A nanobody against a Gordonia acetyltransferase, mutation by mutation

The target was an acetyltransferase from Gordonia, with this sequence: MAIVLAQLSSLAWPFVMRAIGLVFVPNSVRLAALRMFGAQIGRGVLMRPRVRVTSPARLAIGEDSWIGEAVTLDSAGSIRIGANVVVSQAAALLSPAGAHGELVVESGAWIALRARVTGPVTIGRRAVVGAAAVVSRDVAPGTVVVASVITDDSDPDIAGPDL

The starting binder was this nanobody, numbered sequentially along its chain: EVQLVESGGGVVQPGGSLRLSCVASRISVSFYSMAWYRQTPGNQRDWLATIAAVGILSYADSVKGRFTVSRDNAKNTVYLQMNSLRPEDTALYYCRDNQLQYWGQGTLVTVSS

Backbone model:
Amino acid sequence: MAIVLAQLSSLAWPFVMRAIGLVFVPNSVRLAALRMFGAQIGRGVLMRPRVRVTSPARLAIGEDSWIGEAVTLDSAGSIRIGANVVVSQAAALLSPAGAHGELVVESGAWIALRARVTGPVTIGRRAVVGAAAVVSRDVAPGTVVVASVITDDSDPDIAGPDL
Amino acid sequence: EVQLVESGGGVVQPGGSLRLSCVASRISVSFYSMAWYRQTPGNQRDWLATIAAVGILSYADSVKGRFTVSRDNAKNTVYLQMNSLRPEDTALYYCRDNQLQYWGQGTLVTVSS
Repeated sequence: MAIVLAQLSSLAWPFVMRAIGLVFVPNSVRLAALRMFGAQIGRGVLMRPRVRVTSPARLAIGEDSWIGEAVTLDSAGSIRIGANVVVSQAAALLSPAGAHGELVVESGAWIALRARVTGPVTIGRRAVVGAAAVVSRDVAPGTVVVASVITDDSDPDIAGPDL
Repeated sequence: EVQLVESGGGVVQPGGSLRLSCVASRISVSFYSMAWYRQTPGNQRDWLATIAAVGILSYADSVKGRFTVSRDNAKNTVYLQMNSLRPEDTALYYCRDNQLQYWGQGTLVTVSS
């Protein structure tokens, strides 16, 4: 019967996640629900409203990290966030199921506004993934990655500035 | 003042099995999500498995199919059954509560021929 309870809990999670994402829900309640469903969340974590978590049991967030509003933590694979990490508003950390390895954001890293990180990948200590940047490869510690300039795709062999 | 005490480590040949135990004090393992981690010298601790308070089980891809997490509420203990052990499983193994507050001494597992 433990398998049935686990299956029922898994079916309930999307509804629980939507409820605890509401603006008036206190941070402590949001984190308590995540912890009950298996997330490993350190002290001092702040999680803003409208955050989505796919599988809490595959999520860990280190102490004093901030998860901004409307962040997506698609933990169908595994997501490990270190201490003192900032994941800014509307950023997405995407760890697909069945991938070999984890999406790791090491301590002190900063995932800026609307950045997208697709695992398996390691974002090194104190690295910065710049606003709207798209990352699917490891980022060395202390490195700053910026968003690519969008080019005119009518000339596919040559990248040029947007005018 | 929550205390988690790991035990059951030892030396085993490749392909062997071990069962690790984590005895909790001052918390009930039935109301807390519990996780297993391992660490080799010079590296970060790697997450291995979680048993959620609500019963959901999750495993890192590196151990899925070989390791099984479980709990015994009467003994207030969480277990990690490790089968088909490989030399790369050699590490210091820890259990933790869902707040990541306490690391004990861990229990050493050595897989060598």

Every structure and every verdict on binding here came from computation, with no experimental measurement behind it.

The first trial was T50I, in the binder's CDR2, where the threonine rested against G38 of the target. The mutation was predicted to impair binding severely. The variant could not be placed on the target with confidence, so we had no new contacts to inspect. Glycine has no side chain, and a residue that touches it lies close to the main chain. Isoleucine may have been too large for that approach, or the threonine's hydroxyl may have been missed.

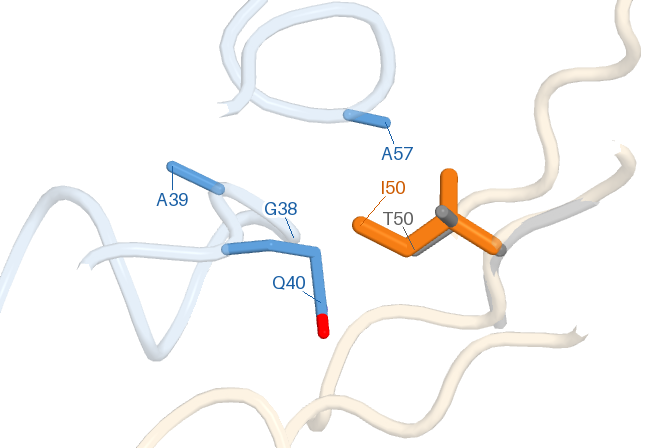
T50I laid onto the earlier pose, with the old side chain in gray, the new one in orange and target residues G38, A39, Q40 and A57 in blue. Each close-up shows one of several predicted models, with close polar atoms joined by dashes; some don't hold up in repeat predictions, and the text doesn't count them.

The second trial stayed in CDR2 with G55V. This glycine only grazed the target's A6. The variant came out far behind the starting design in the prediction, and it had no reliable pose. So faint a contact hardly explained the loss. Glycine can adopt backbone angles that are difficult for valine, so the mutation may have distorted the loop.

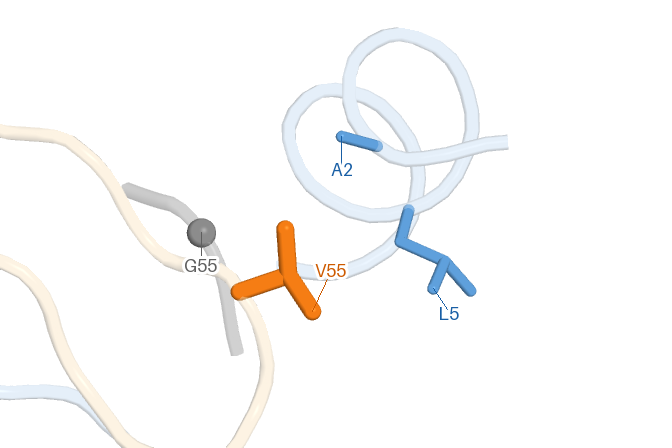
G55V, with target residues A2 and L5.

Next door, the third trial made V54A. The valine lay against S9, M36 and F37 of the target, while its backbone hydrogen-bonded to S9 and to the backbone of M36. With alanine, the nanobody was predicted to bind far more weakly, and its position became uncertain. Alanine has the same backbone groups, so the likely loss was the pair of methyl groups that covered the nonpolar methionine and phenylalanine.

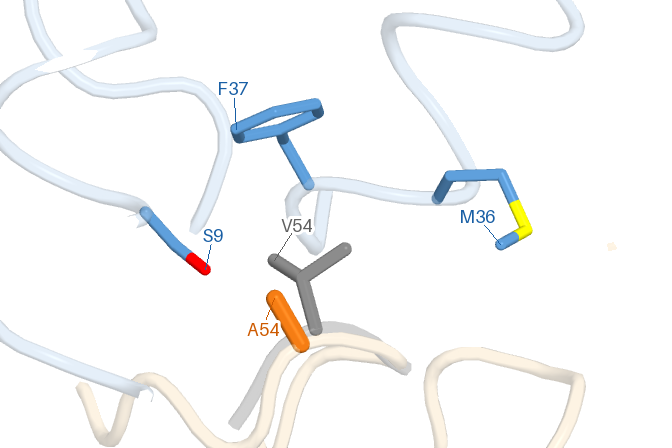
V54A overlaid on the earlier pose, with target residues S9, M36 and F37.

The fourth trial took us to CDR3 with L100R, where the leucine lay along the target's loop at Q40, I41 and G42. This variant came out behind in the prediction, though less dramatically than the earlier ones. No dependable arrangement of the complex emerged. A long, positive side chain may have been a poor substitute for leucine along that loop, particularly with the target's R43 next in line. The starting design remained the running best.

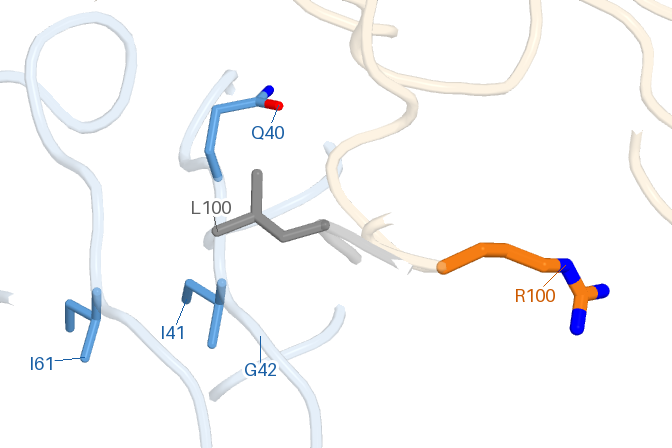
L100R set on the earlier pose, with target residues Q40, I41, G42 and I61.

The fifth trial was N98L, also in CDR3. The asparagine touched the target's R35 and hydrogen-bonded to its backbone, and it also made a main-chain hydrogen bond with the backbone of I41. The mutation was predicted to stabilize the complex greatly, and the variant became the running best. Leucine gave up those contacts and settled against the target's Q40. My reading is that nonpolar packing was worth more here than the hydrogen bonds, which a polar group makes only after paying to shed its water.

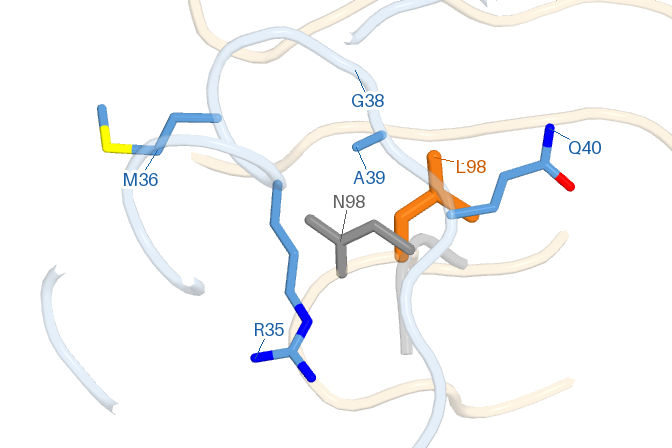
N98L, with target residues R35, M36, G38, A39 and Q40.

With N98L carried forward, the sixth trial made S33E in CDR1. The serine hydrogen-bonded to the backbone of the target's R35 and M36, near the end of a helix. Glutamate was predicted to destabilize the complex badly, leaving no trustworthy pose. A helix ends in exposed carbonyl oxygens, to which serine can donate a hydrogen bond. A charged glutamate cannot, and it probably brought both excess bulk and an unwelcome negative charge.

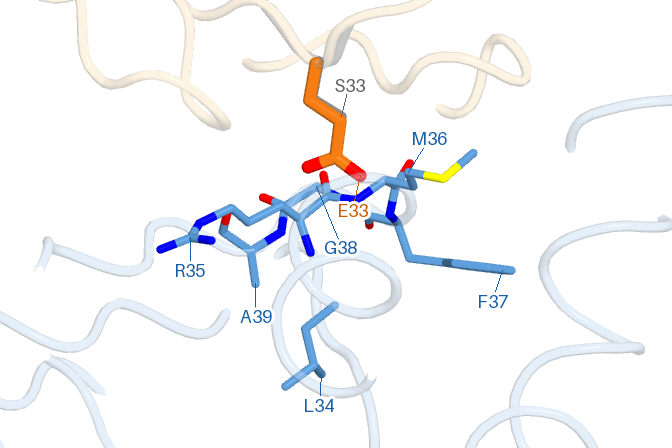
S33E laid onto the earlier pose, with target residues L34 through A39.

The seventh trial, F31L, changed a CDR1 phenylalanine that had no consistent contact with the target. The variant came out ahead in the prediction, so F31L joined N98L in the running best. Leucine made no lasting contact either, and the interface therefore did not explain the gain. An effect on the shape of CDR1 was possible, but that is a guess.

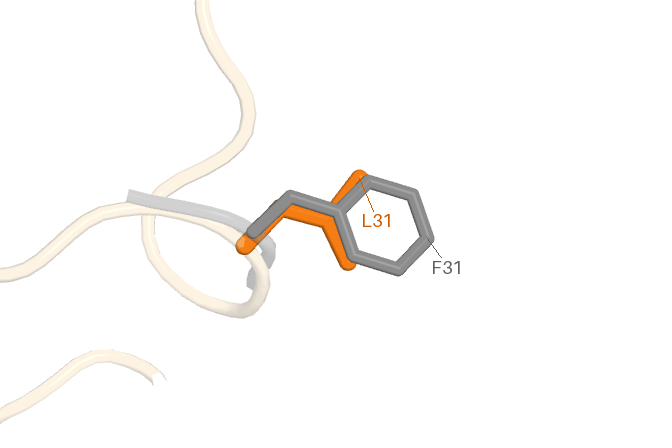
F31L, with no target residue near enough to be drawn.

The eighth trial applied L100R to this updated design, in which the binder's L100 met the target through a hydrogen bond from its own backbone to R43. The mutation was predicted to impair binding severely, and the model could not settle on a placement. Arginine could in principle have made the same backbone bond, which points to its side chain as the trouble. Repulsion from R43 would fit the loss in both backgrounds.

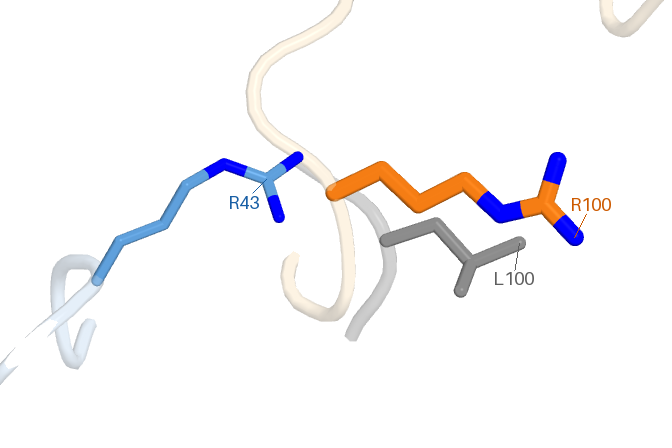
L100R overlaid on the earlier pose, with target residue R43.

In the ninth trial, L98A changed the CDR3 leucine that rested on the target's Q40. This variant fell far behind the running best in the prediction. The binder shifted, and alanine touched R35 and paired its backbone with that of I41, much as asparagine had. The binder's S33 gained contact with G38 but lost its hydrogen bond to M36. In the framework, Y37 lost a hydrogen bond to the target's Q40, and W47 moved from Q40 to R58. Leucine thus seemed to support a whole arrangement around Q40, offering a nonpolar bulk that neither alanine nor asparagine had.

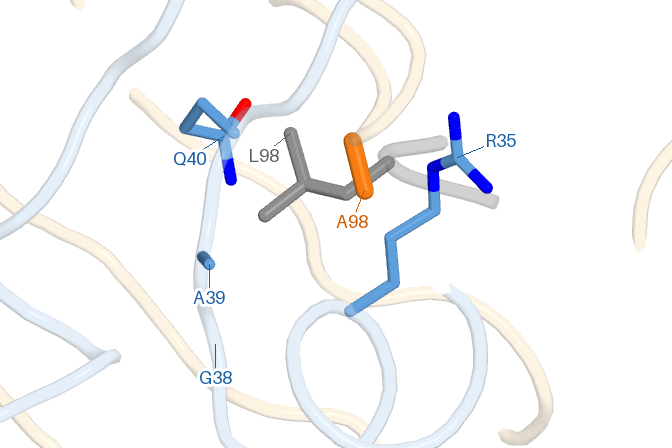
L98A, with target residues R35, G38, A39 and Q40.

The tenth trial was A53W in CDR2. The alanine sat against the target's M36, and their backbones shared a hydrogen bond. The tryptophan variant was predicted to bind much more weakly, with no convincing docked position. Where two main chains come close enough to bond, room is often scarce, and the large indole ring probably held them apart.

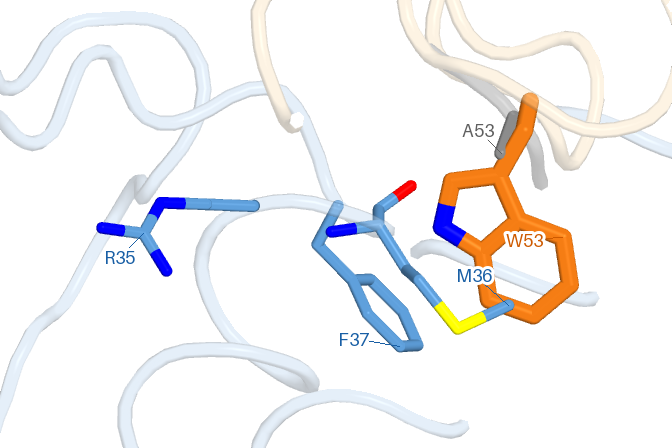
A53W set on the earlier pose, with target residues R35, M36 and F37.

The eleventh trial returned to CDR1 with S33F, replacing the serine that bonded to the backbone of the target's R35 and M36. It was predicted to destabilize the complex greatly, and no reliable contacts could be read. A charged replacement and an aromatic one had now both lost. Each was larger than serine and lacked its hydroxyl, which suggested that the site needed a small hydrogen-bond donor.

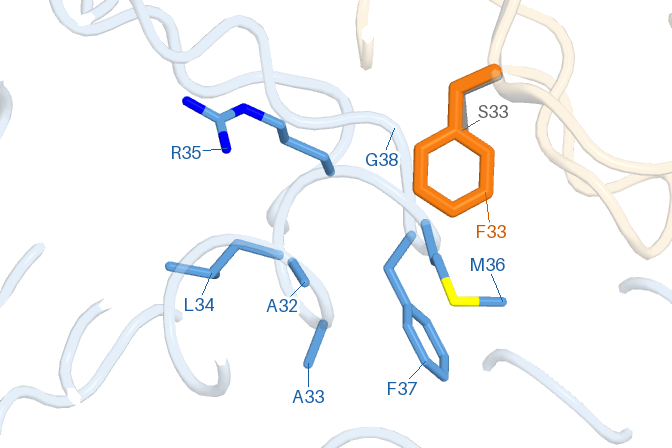
S33F laid onto the earlier pose, with target residues A32 through G38.

The twelfth trial made Q101H in CDR3. The glutamine hydrogen-bonded to the backbone of the target's I41 and lay against G42 and R43. In the prediction, histidine came out far behind. The pose moved, the new ring met the target's L46 and R48, and the binder's S33 lost its hydrogen bond to M36. Histidine can form hydrogen bonds too, but its rigid ring probably could not reproduce the reach of glutamine's flexible amide.

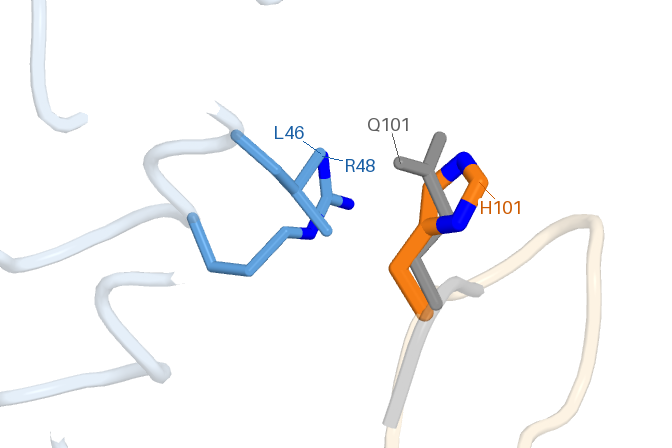
Q101H, with the old binder laid onto the new pose beside target residues L46 and R48.

The thirteenth trial was L98R, again at the CDR3 leucine that touched the target's Q40. Arginine was predicted to impair binding heavily, and the binder's placement was left in doubt. Size alone was evidently not enough at this position. A charge may have been costly to bury here, especially near the target's R35, and leucine remained the best of the residues tried.

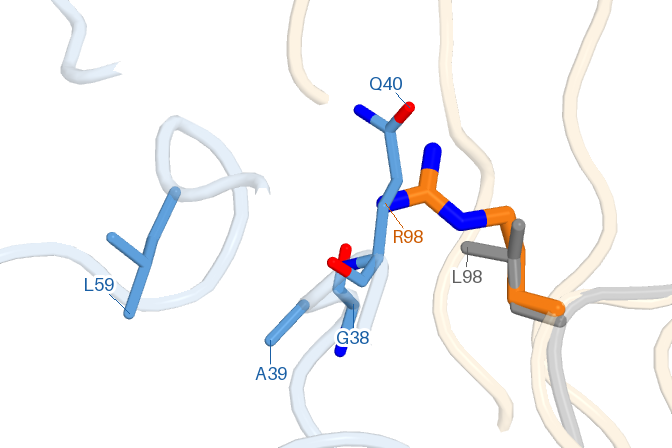
L98R overlaid on the earlier pose, with target residues G38, A39, Q40 and L59.

The fourteenth trial made V54A in the design carrying N98L and F31L. The CDR2 valine still covered the target's S9, M36 and F37, with its backbone bonds to S9 and M36 intact. The variant was predicted to bind far more weakly, once more without a credible pose. The gains elsewhere had apparently not made this nonpolar contact dispensable.

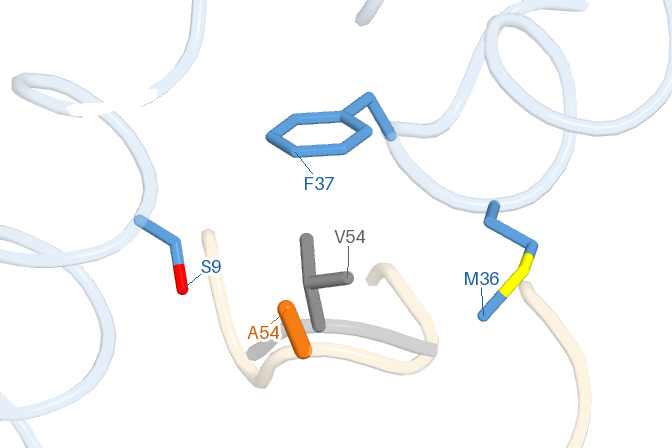
V54A set on the earlier pose, with target residues S9, M36 and F37.

The fifteenth trial was S58Y, in CDR2, where the serine touched the target's A57 and hydrogen-bonded to its backbone. Tyrosine was predicted to destabilize the complex severely, and its contacts could not be assigned with confidence. Both residues carry a hydroxyl, but tyrosine holds it at the far end of a ring. It probably overshot the backbone that serine reached, and may have crowded the surface as well.

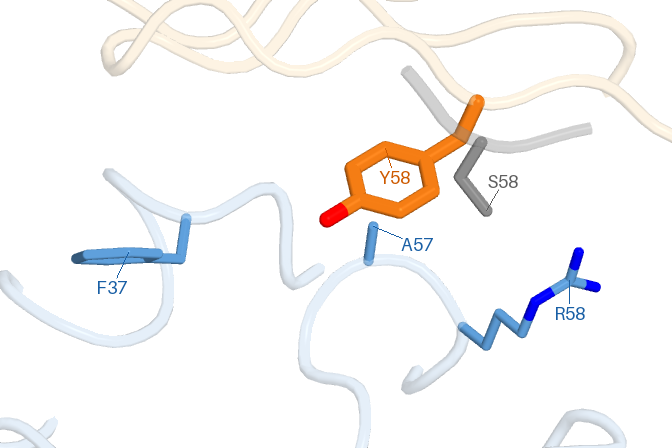
S58Y, with target residues F37, A57 and R58.

The sixteenth trial changed the neighboring CDR2 residue with Y59W. The tyrosine used its backbone to hydrogen-bond to the target's R58. This mutation was predicted to improve binding, and it was kept in the running best. Tryptophan made the same backbone bond and added no contact, so the contacts left the gain unexplained. Perhaps the larger ring steadied this stretch of the nanobody itself.

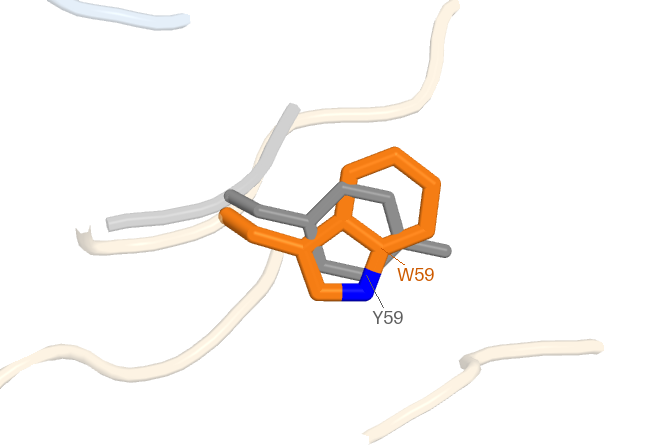
Y59W, with no target residue close enough to be drawn.

The best design overall therefore carried F31L, Y59W and N98L. It came out far ahead of the starting nanobody in the prediction, and its interface was modelled with confidence. Its sequence was: EVQLVESGGGVVQPGGSLRLSCVASRISVSLYSMAWYRQTPGNQRDWLATIAAVGILSWADSVKGRFTVSRDNAKNTVYLQMNSLRPEDTALYYCRDLQLQYWGQGTLVTVSS

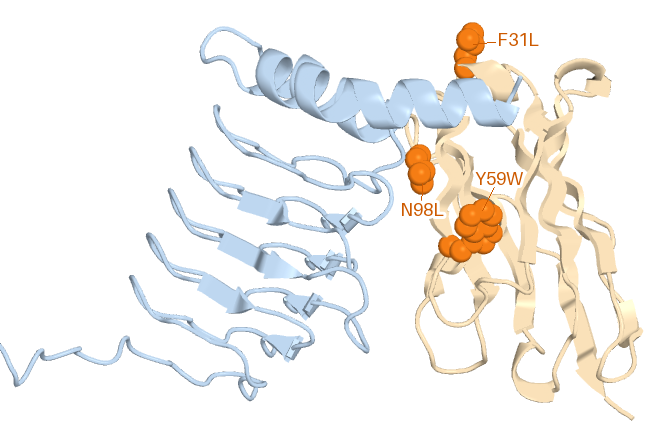
The whole final complex, with the target in pale blue, the binder in pale orange and the side chains from F31L, Y59W and N98L as orange spheres.

So what did this target want from a binder? Around the target's helix end at R35, M36 and F37, and the adjoining G38, the predictions favored a close fit by compact residues. On the binder, that meant a small hydrogen-bond donor at S33, threonine at position 50, alanine at 53, the branched nonpolar side chain of V54 and glycine at 55. Beside the target's A57 and R58, they favored a short hydroxyl-bearing side chain at binder position 58. The binder's D61 formed a salt bridge with R58 there, although no trial tested it.

Along the target's loop from Q40 to R43, the predictions favored leucine at binder position 98, the source of the largest gain, with the framework's Y37 and W47 also meeting Q40. They preferred leucine to arginine at 100, and they preferred glutamine, which reached the target's backbone, to histidine at 101. Leucine at 31 and tryptophan at 59 were favored for reasons the contacts did not reveal. What the predictions told us to avoid was bulk at positions 33, 53 and 58, trimming V54 or L98 to alanine, and arginine at 98 or 100, facing a surface that already carried arginines of its own.